Side-chain swaps in a nanobody directed at a CI repressor

The surface covered by the binder was a largely helical patch on the CI repressor from Acetobacteraceae, where two separate stretches of the target chain lay side by side. The binder, a nanobody of 120 residues, reached it with all three CDR loops. Every structure and every effect on binding described here was predicted by computation, and none was measured.

Target sequence: MEPSELRKRVGGCKKLAEGIGLRSHSAVLKWKRIPDKHIVAIESAFGIPREELRPDLYERKSEAA

Starting nanobody: QVQLQESGGGLVQAGGSLRLSCAASGSTGLIPNMGWYRQAPGKQRELVAAIFLFGNTRYANSVKGRFTISRDNAANTVYLQMNSLKPEDTAVYYCNVGELQPDPSVRQYWGQGTQVTVSS

Modelled complex:
Amino acid sequence: MEPSELRKRVGGCKKLAEGIGLRSHSAVLKWKRIPDKHIVAIESAFGIPREELRPDLYERKSEAA
Amino acid sequence: QVQLQESGGGLVQAGGSLRLSCAASGSTGLIPNMGWYRQAPGKQRELVAAIFLFGNTRYANSVKGRFTISRDNAANTVYLQMNSLKPEDTAVYYCNVGELQPDPSVRQYWGQGTQVTVSS
């Protein structure tokens, strides 16, 4: 998932930053790729599976089907 | 350290209703999600319902239309309204809460469980 798609899906950069404990939403706008360290927090706050956020790092598991 | 206080379980006839509550205290961080899982004898623990930081929800297919999850962010409390209960809903129900850490991992906390028994 591209960072811009993530921002649209969660309702903007302010909500995304708040949900993962970032003080500045401008840091989110600088992402070229969703950072590894934020994946668990994003999944936890917004319910978006980590396999969808970074498919290059996480394989789709049979439990997801 | 988050402490969880569950309430609202018990014995009810089929078709009846129960409301579960789980209050989280002692959190020093954001609580991005709250939810309920259940485990019947001889079965694996399964997700019943989850509610996320901005109010979106997930339900197991078996409970959709009958159960409603909600949260009170000011009180860090999650509720499960269980209507039209069936004998197959009989299980121990566990509260689950995530707490955002500064590194920003998420620490999971589990309640002790509350028995829900639905008689036919």

Residues were numbered sequentially along each chain, not by an antibody scheme. Each round applied one or more swaps to the working design, the best nanobody up to that point.

The first round combined N33→L, F54→I and R58→L, which together were predicted to be highly detrimental to binding. In the binder, N33 had hydrogen-bonded to target S44, F54 had rested against target K15 and F46, and R58 had only grazed target G47. The variant could not be placed reliably on the target, and no single swap could be blamed.

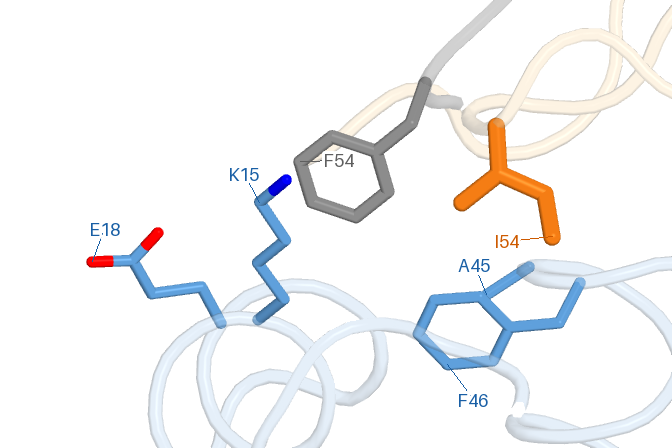
The F54→I swap, with the old side chain in gray, the new one in orange and target K15, E18, A45 and F46 in blue. In every panel, a dashed line is a polar contact in that particular model; only those that persist from model to model count as bonds in the text.

The predicted outcome of F54→Y, in CDR2, was no real change in binding. Tyrosine lay against target K15 and F46 as phenylalanine had, suggesting that the ring served the same purpose and the hydroxyl added little.

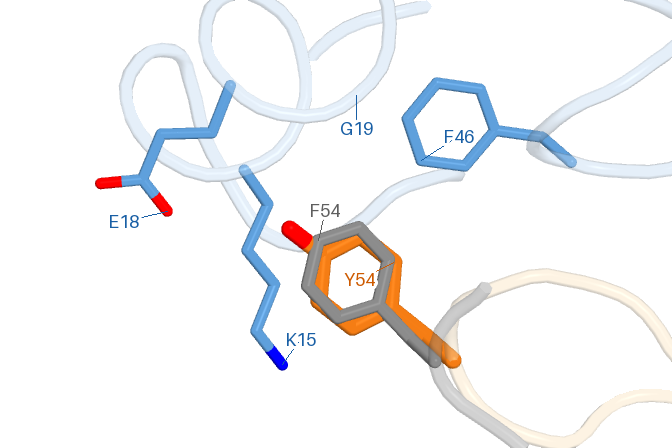
F54→Y beside target K15, E18, G19 and F46.

When L30→K was applied in CDR1, modelled binding stayed flat. Leucine had touched target G19, whereas lysine lay along target E18 and formed a salt bridge with it. Exposed charge pairs often gain little over their interactions with water, which may explain the even trade. The swap was not kept.

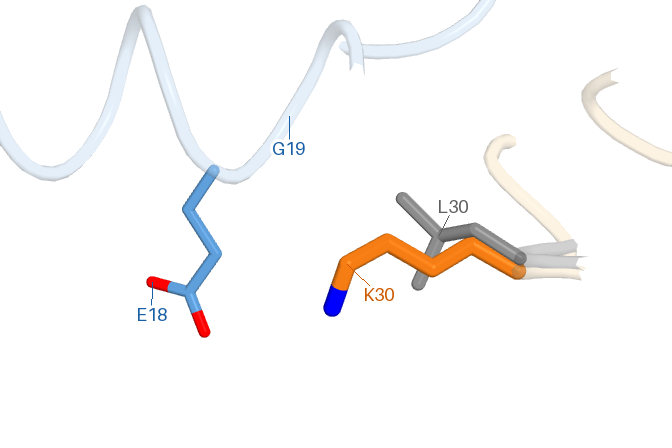
L30→K beside target E18 and G19.

With L100→T, in CDR3, predicted binding fell steeply. Leucine had packed against target I20, and the threonine variant had no dependable bound structure. A shorter, more polar side chain probably could not sustain this hydrophobic contact.

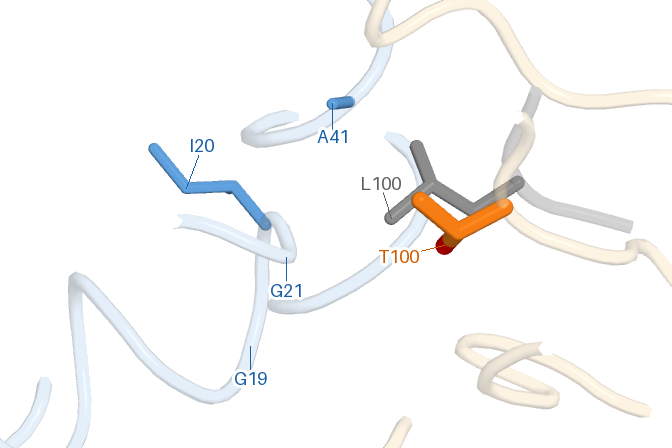
L100→T near target G19, I20, G21 and A41.

For binding, the combination of P32→L, F52→N and P104→G was computed to be severely detrimental. Binder P32 had sat against target S44 and A45, binder F52 had covered target A45, F46 and G47, and binder P104 had made only glancing contact. Losing the aromatic ring was one plausible cause, but no convincing complex emerged and the effects could not be separated.

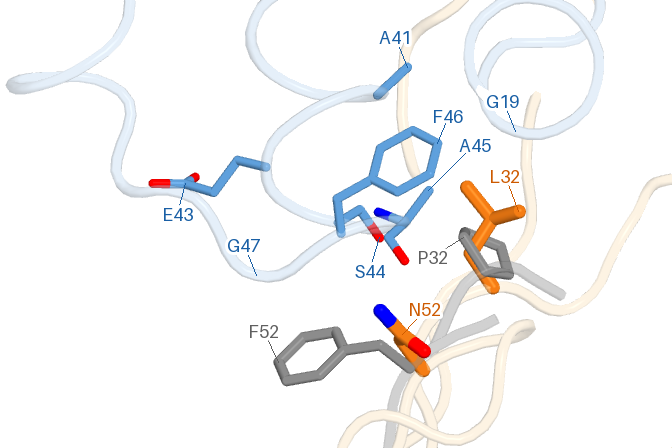
F52→N and P32→L, with the variant laid onto the earlier design's pose, near target A41 and E43 to G47.

The outcome of P104→W was a predicted gain in binding. Proline at this CDR3 position had merely brushed target I20, K37, H38 and A41, while tryptophan packed against target L22, K37 and H38. Binder L53 also gained contact with target G19. The broad indole ring apparently reached surface that proline could not, and W104 entered the working design.

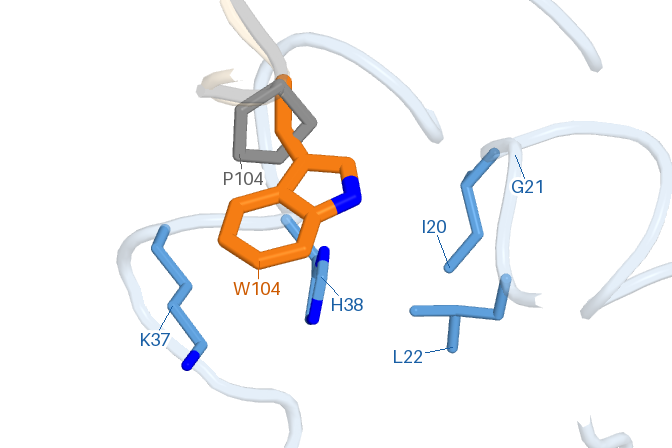
P104→W among target I20, L22, K37 and H38.

Once F52→V was introduced in CDR2, computed binding dropped sharply. The phenyl ring had spanned target A45, F46 and G47, where a helix gave way to a loop, and with valine no reliable arrangement was found. Hydrophobicity alone seemed insufficient here without the reach and flat face of a ring.

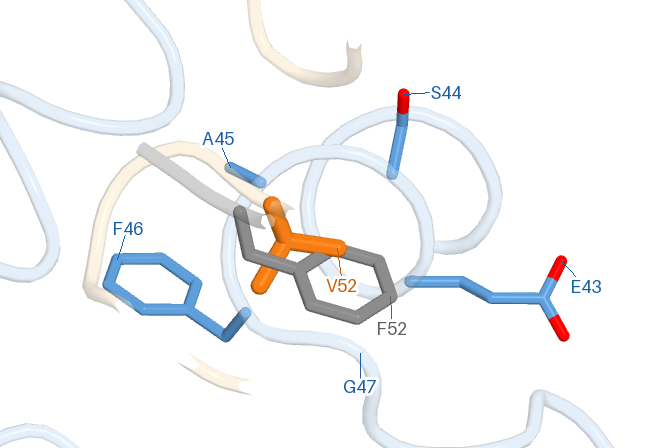
F52→V beside target E43 to G47.

The next round brought G29→L, F52→N and W104→V, and predicted binding went far down. Binder G29 had made no lasting contact, but the other swaps removed the rings lying on target A45 to G47 and on target L22, K37 and H38. Their joint loss could explain why the variant found no clear placement, although the share of each swap was unknown.

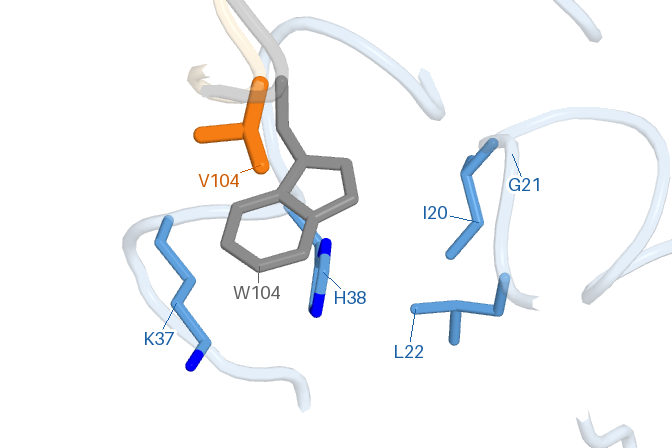
W104→V, with the variant superimposed on the earlier design's pose, near target L22, K37 and H38.

Taken alone, P32→L was predicted to be highly beneficial. Leucine in CDR1 kept proline's contacts with target S44 and A45 and extended to target A41, probably fitting the helix face more fully. Nearby, the hydrogen bond from binder N33 to the backbone of target S44 became a bond between the two backbones. Binder F54 gained target G19 as binder L30 lost it, and binder V106 gained target A41. L32 was carried forward, a reminder that a swap from a failed combination could still be useful in another setting.

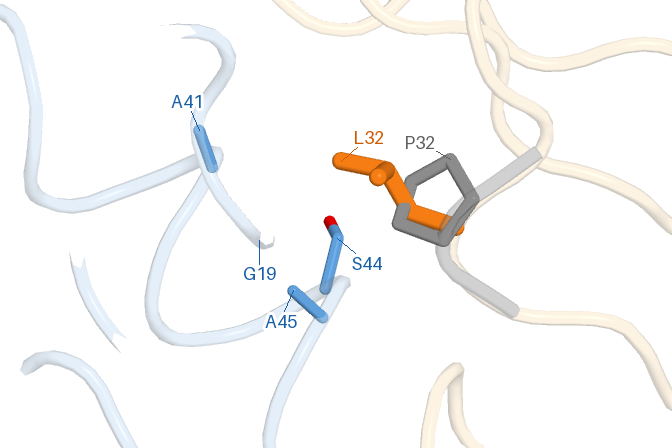
P32→L beside target G19, A41, S44 and A45.

The computed outcome of F52→Y was essentially unchanged binding. Tyrosine retained target F46 and G47 but no longer packed against target A45. Its tolerance, set against the result with valine, supported a preference for an aromatic ring. The working design kept F52.

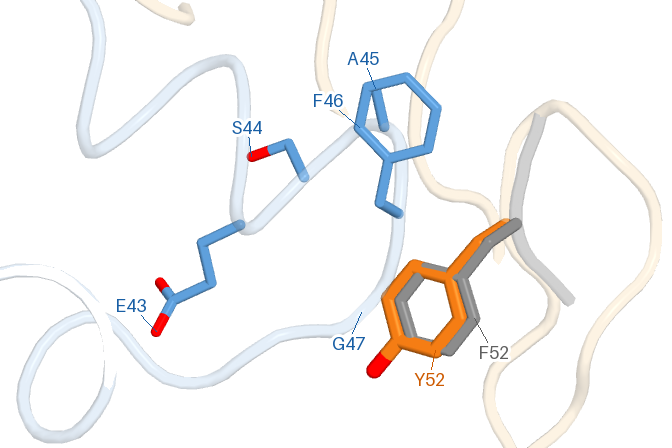
F52→Y beside target E43 to G47.

When L32→K was applied, modelled binding went down heavily. Leucine had occupied the small, uncharged patch of target A41, S44 and A45, and the lysine variant gave no trustworthy complex. The likely cost was burying a charge with no partner to offset it.

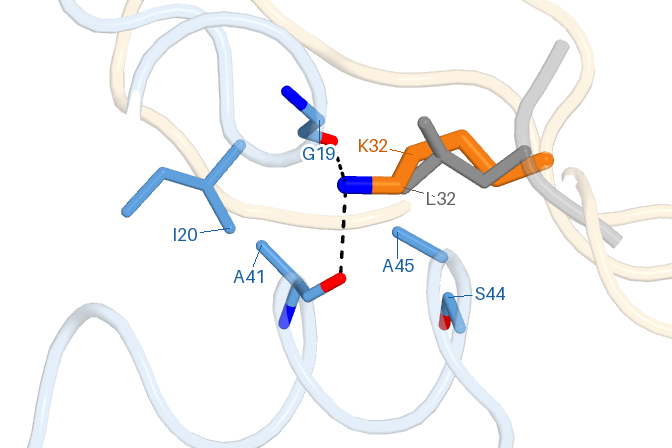
L32→K near target I20, A41, S44 and A45.

With L30→K, F52→W and F54→Q together, predicted binding went up. Binder K30 hydrogen-bonded to the backbone of target E18, which leucine had scarcely reached. Binder W52 kept the old ring's contacts, added target S44 and hydrogen-bonded to the backbone of target E43. Binder Q54 gave up target K15 and G19 but stayed against target F46 and bonded to the backbone of target V10. These polar links may have outweighed the lost packing, which included that of binder L32 on target A41. All three swaps joined the working design, though none could be credited individually.

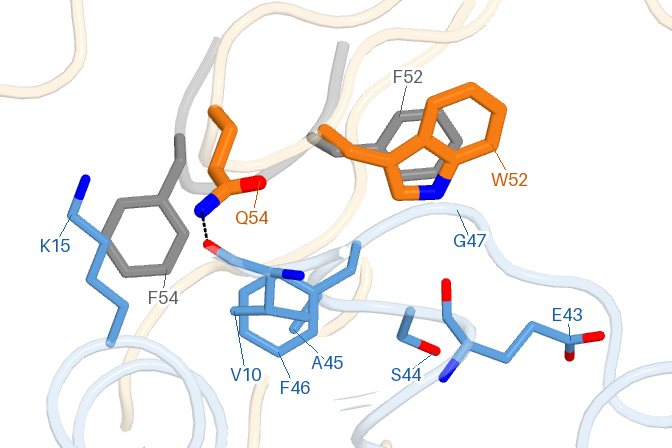
F52→W and F54→Q with target V10, K15 and E43 to G47.

For binding, the set L32→T, N56→H and W104→F was predicted to be detrimental. Binder T32 preserved the packing on target S44 and A45 and added a hydrogen bond to that serine. However, binder H56 lacked asparagine's bond to the backbone of target F46, and binder F104 held target L22 and H38 but lost K37. Binder K30 and W52 also lost their bonds to the target backbone. New contacts from binder K30 and N33 apparently did not compensate, and the set was discarded.

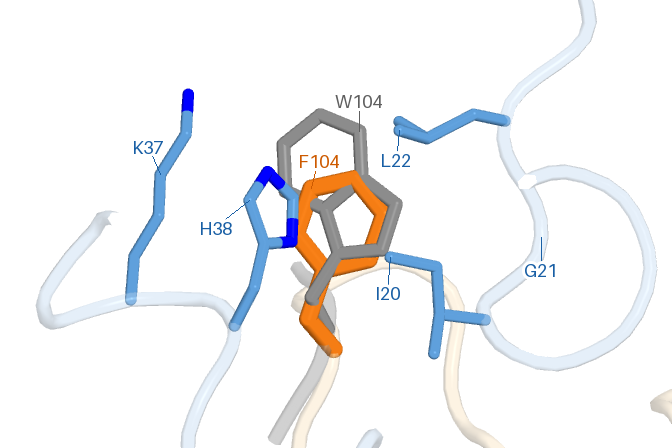
W104→F near target L22, K37 and H38.

The modelled outcome of Q54→V was a large loss of binding. Valine still touched target F46 and made a main-chain hydrogen bond with target A45, but the bond to target V10 disappeared. Since phenylalanine and tyrosine had served without that bond, its loss was probably only part of the reason. A short, β-branched side chain may have supplied neither glutamine's reach nor a ring's broad packing.

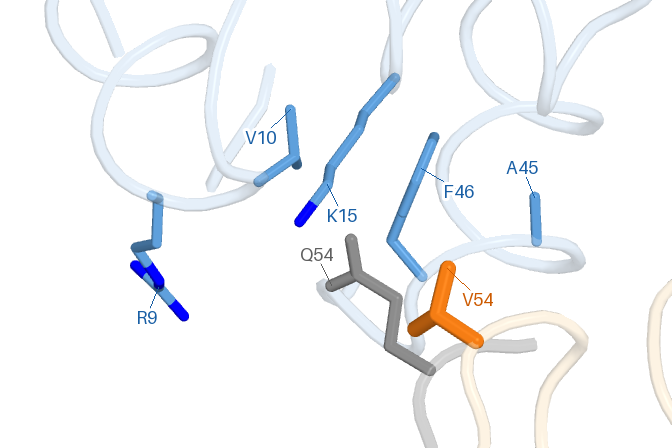
Q54→V among target V10, K15, A45 and F46.

When N56→P was made in CDR2, predicted binding fell markedly. Asparagine had hydrogen-bonded to the backbone of target F46, which proline, having no hydrogen to donate, only skimmed. Binder L53 lost target G19, and binder Q54 exchanged its bond to target V10 for a main-chain bond to target A45, suggesting that proline had also distorted the loop.

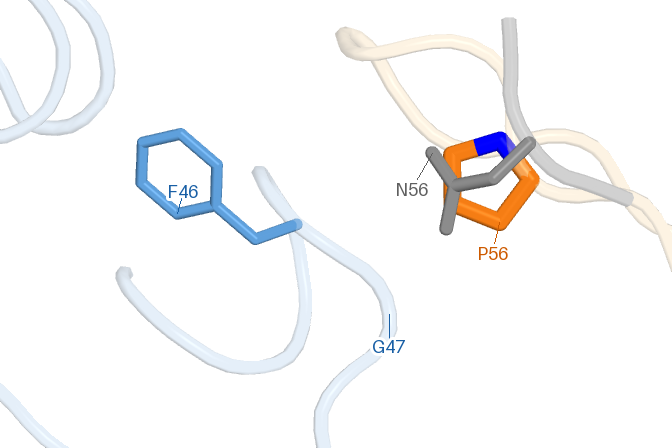
N56→P beside target F46 and G47.

With K30→V, W52→S and N56→T, computed binding declined drastically. The replaced residues had bonded to the backbone of target E18, E43 and F46, respectively, and the tryptophan had also covered target S44 to G47. No credible bound structure remained. The result fitted the apparent need for a ring at binder position 52, without isolating it.

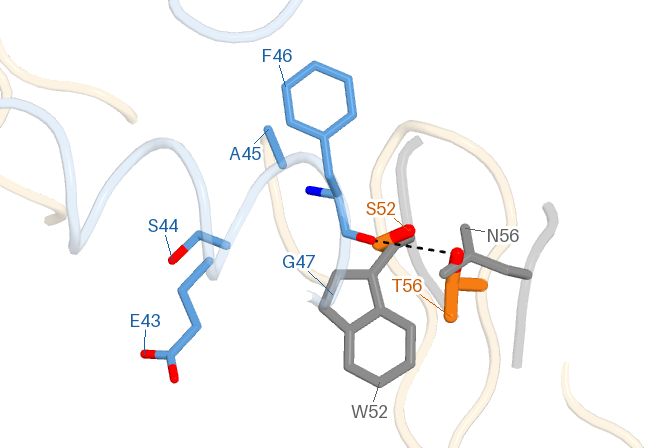
W52→S and N56→T beside target E43 to G47.

The best design overall therefore carried L30→K, P32→L, F52→W, F54→Q and P104→W. It was predicted to bind far better than the starting nanobody, and its interface was modelled with confidence.

Final nanobody: QVQLQESGGGLVQAGGSLRLSCAASGSTGKILNMGWYRQAPGKQRELVAAIWLQGNTRYANSVKGRFTISRDNAANTVYLQMNSLKPEDTAVYYCNVGELQPDWSVRQYWGQGTQVTVSS

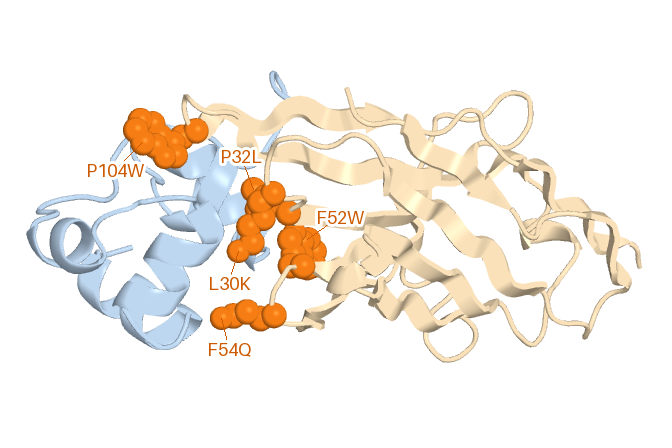
The whole final complex, with the target in pale blue, the binder in pale orange and the side chains that differ from the start as orange spheres.

Taken together, the predictions favored a binder that covered the target helix from K37 to F46 with fitted nonpolar side chains and hydrogen-bonded to the backbone at its end. On the binder, this meant leucine at 32 and 100, an aromatic ring at 52, tryptophan at 104, asparagine at 56, and glutamine or an aromatic residue at 54. Binder N33, L53 and V106 contacted the target in both the starting and final designs but were never varied alone, while position 30 accepted either leucine or lysine. The predictions disfavored lysine at 32, proline at 56, and short, β-branched side chains at 52, 54 and 100.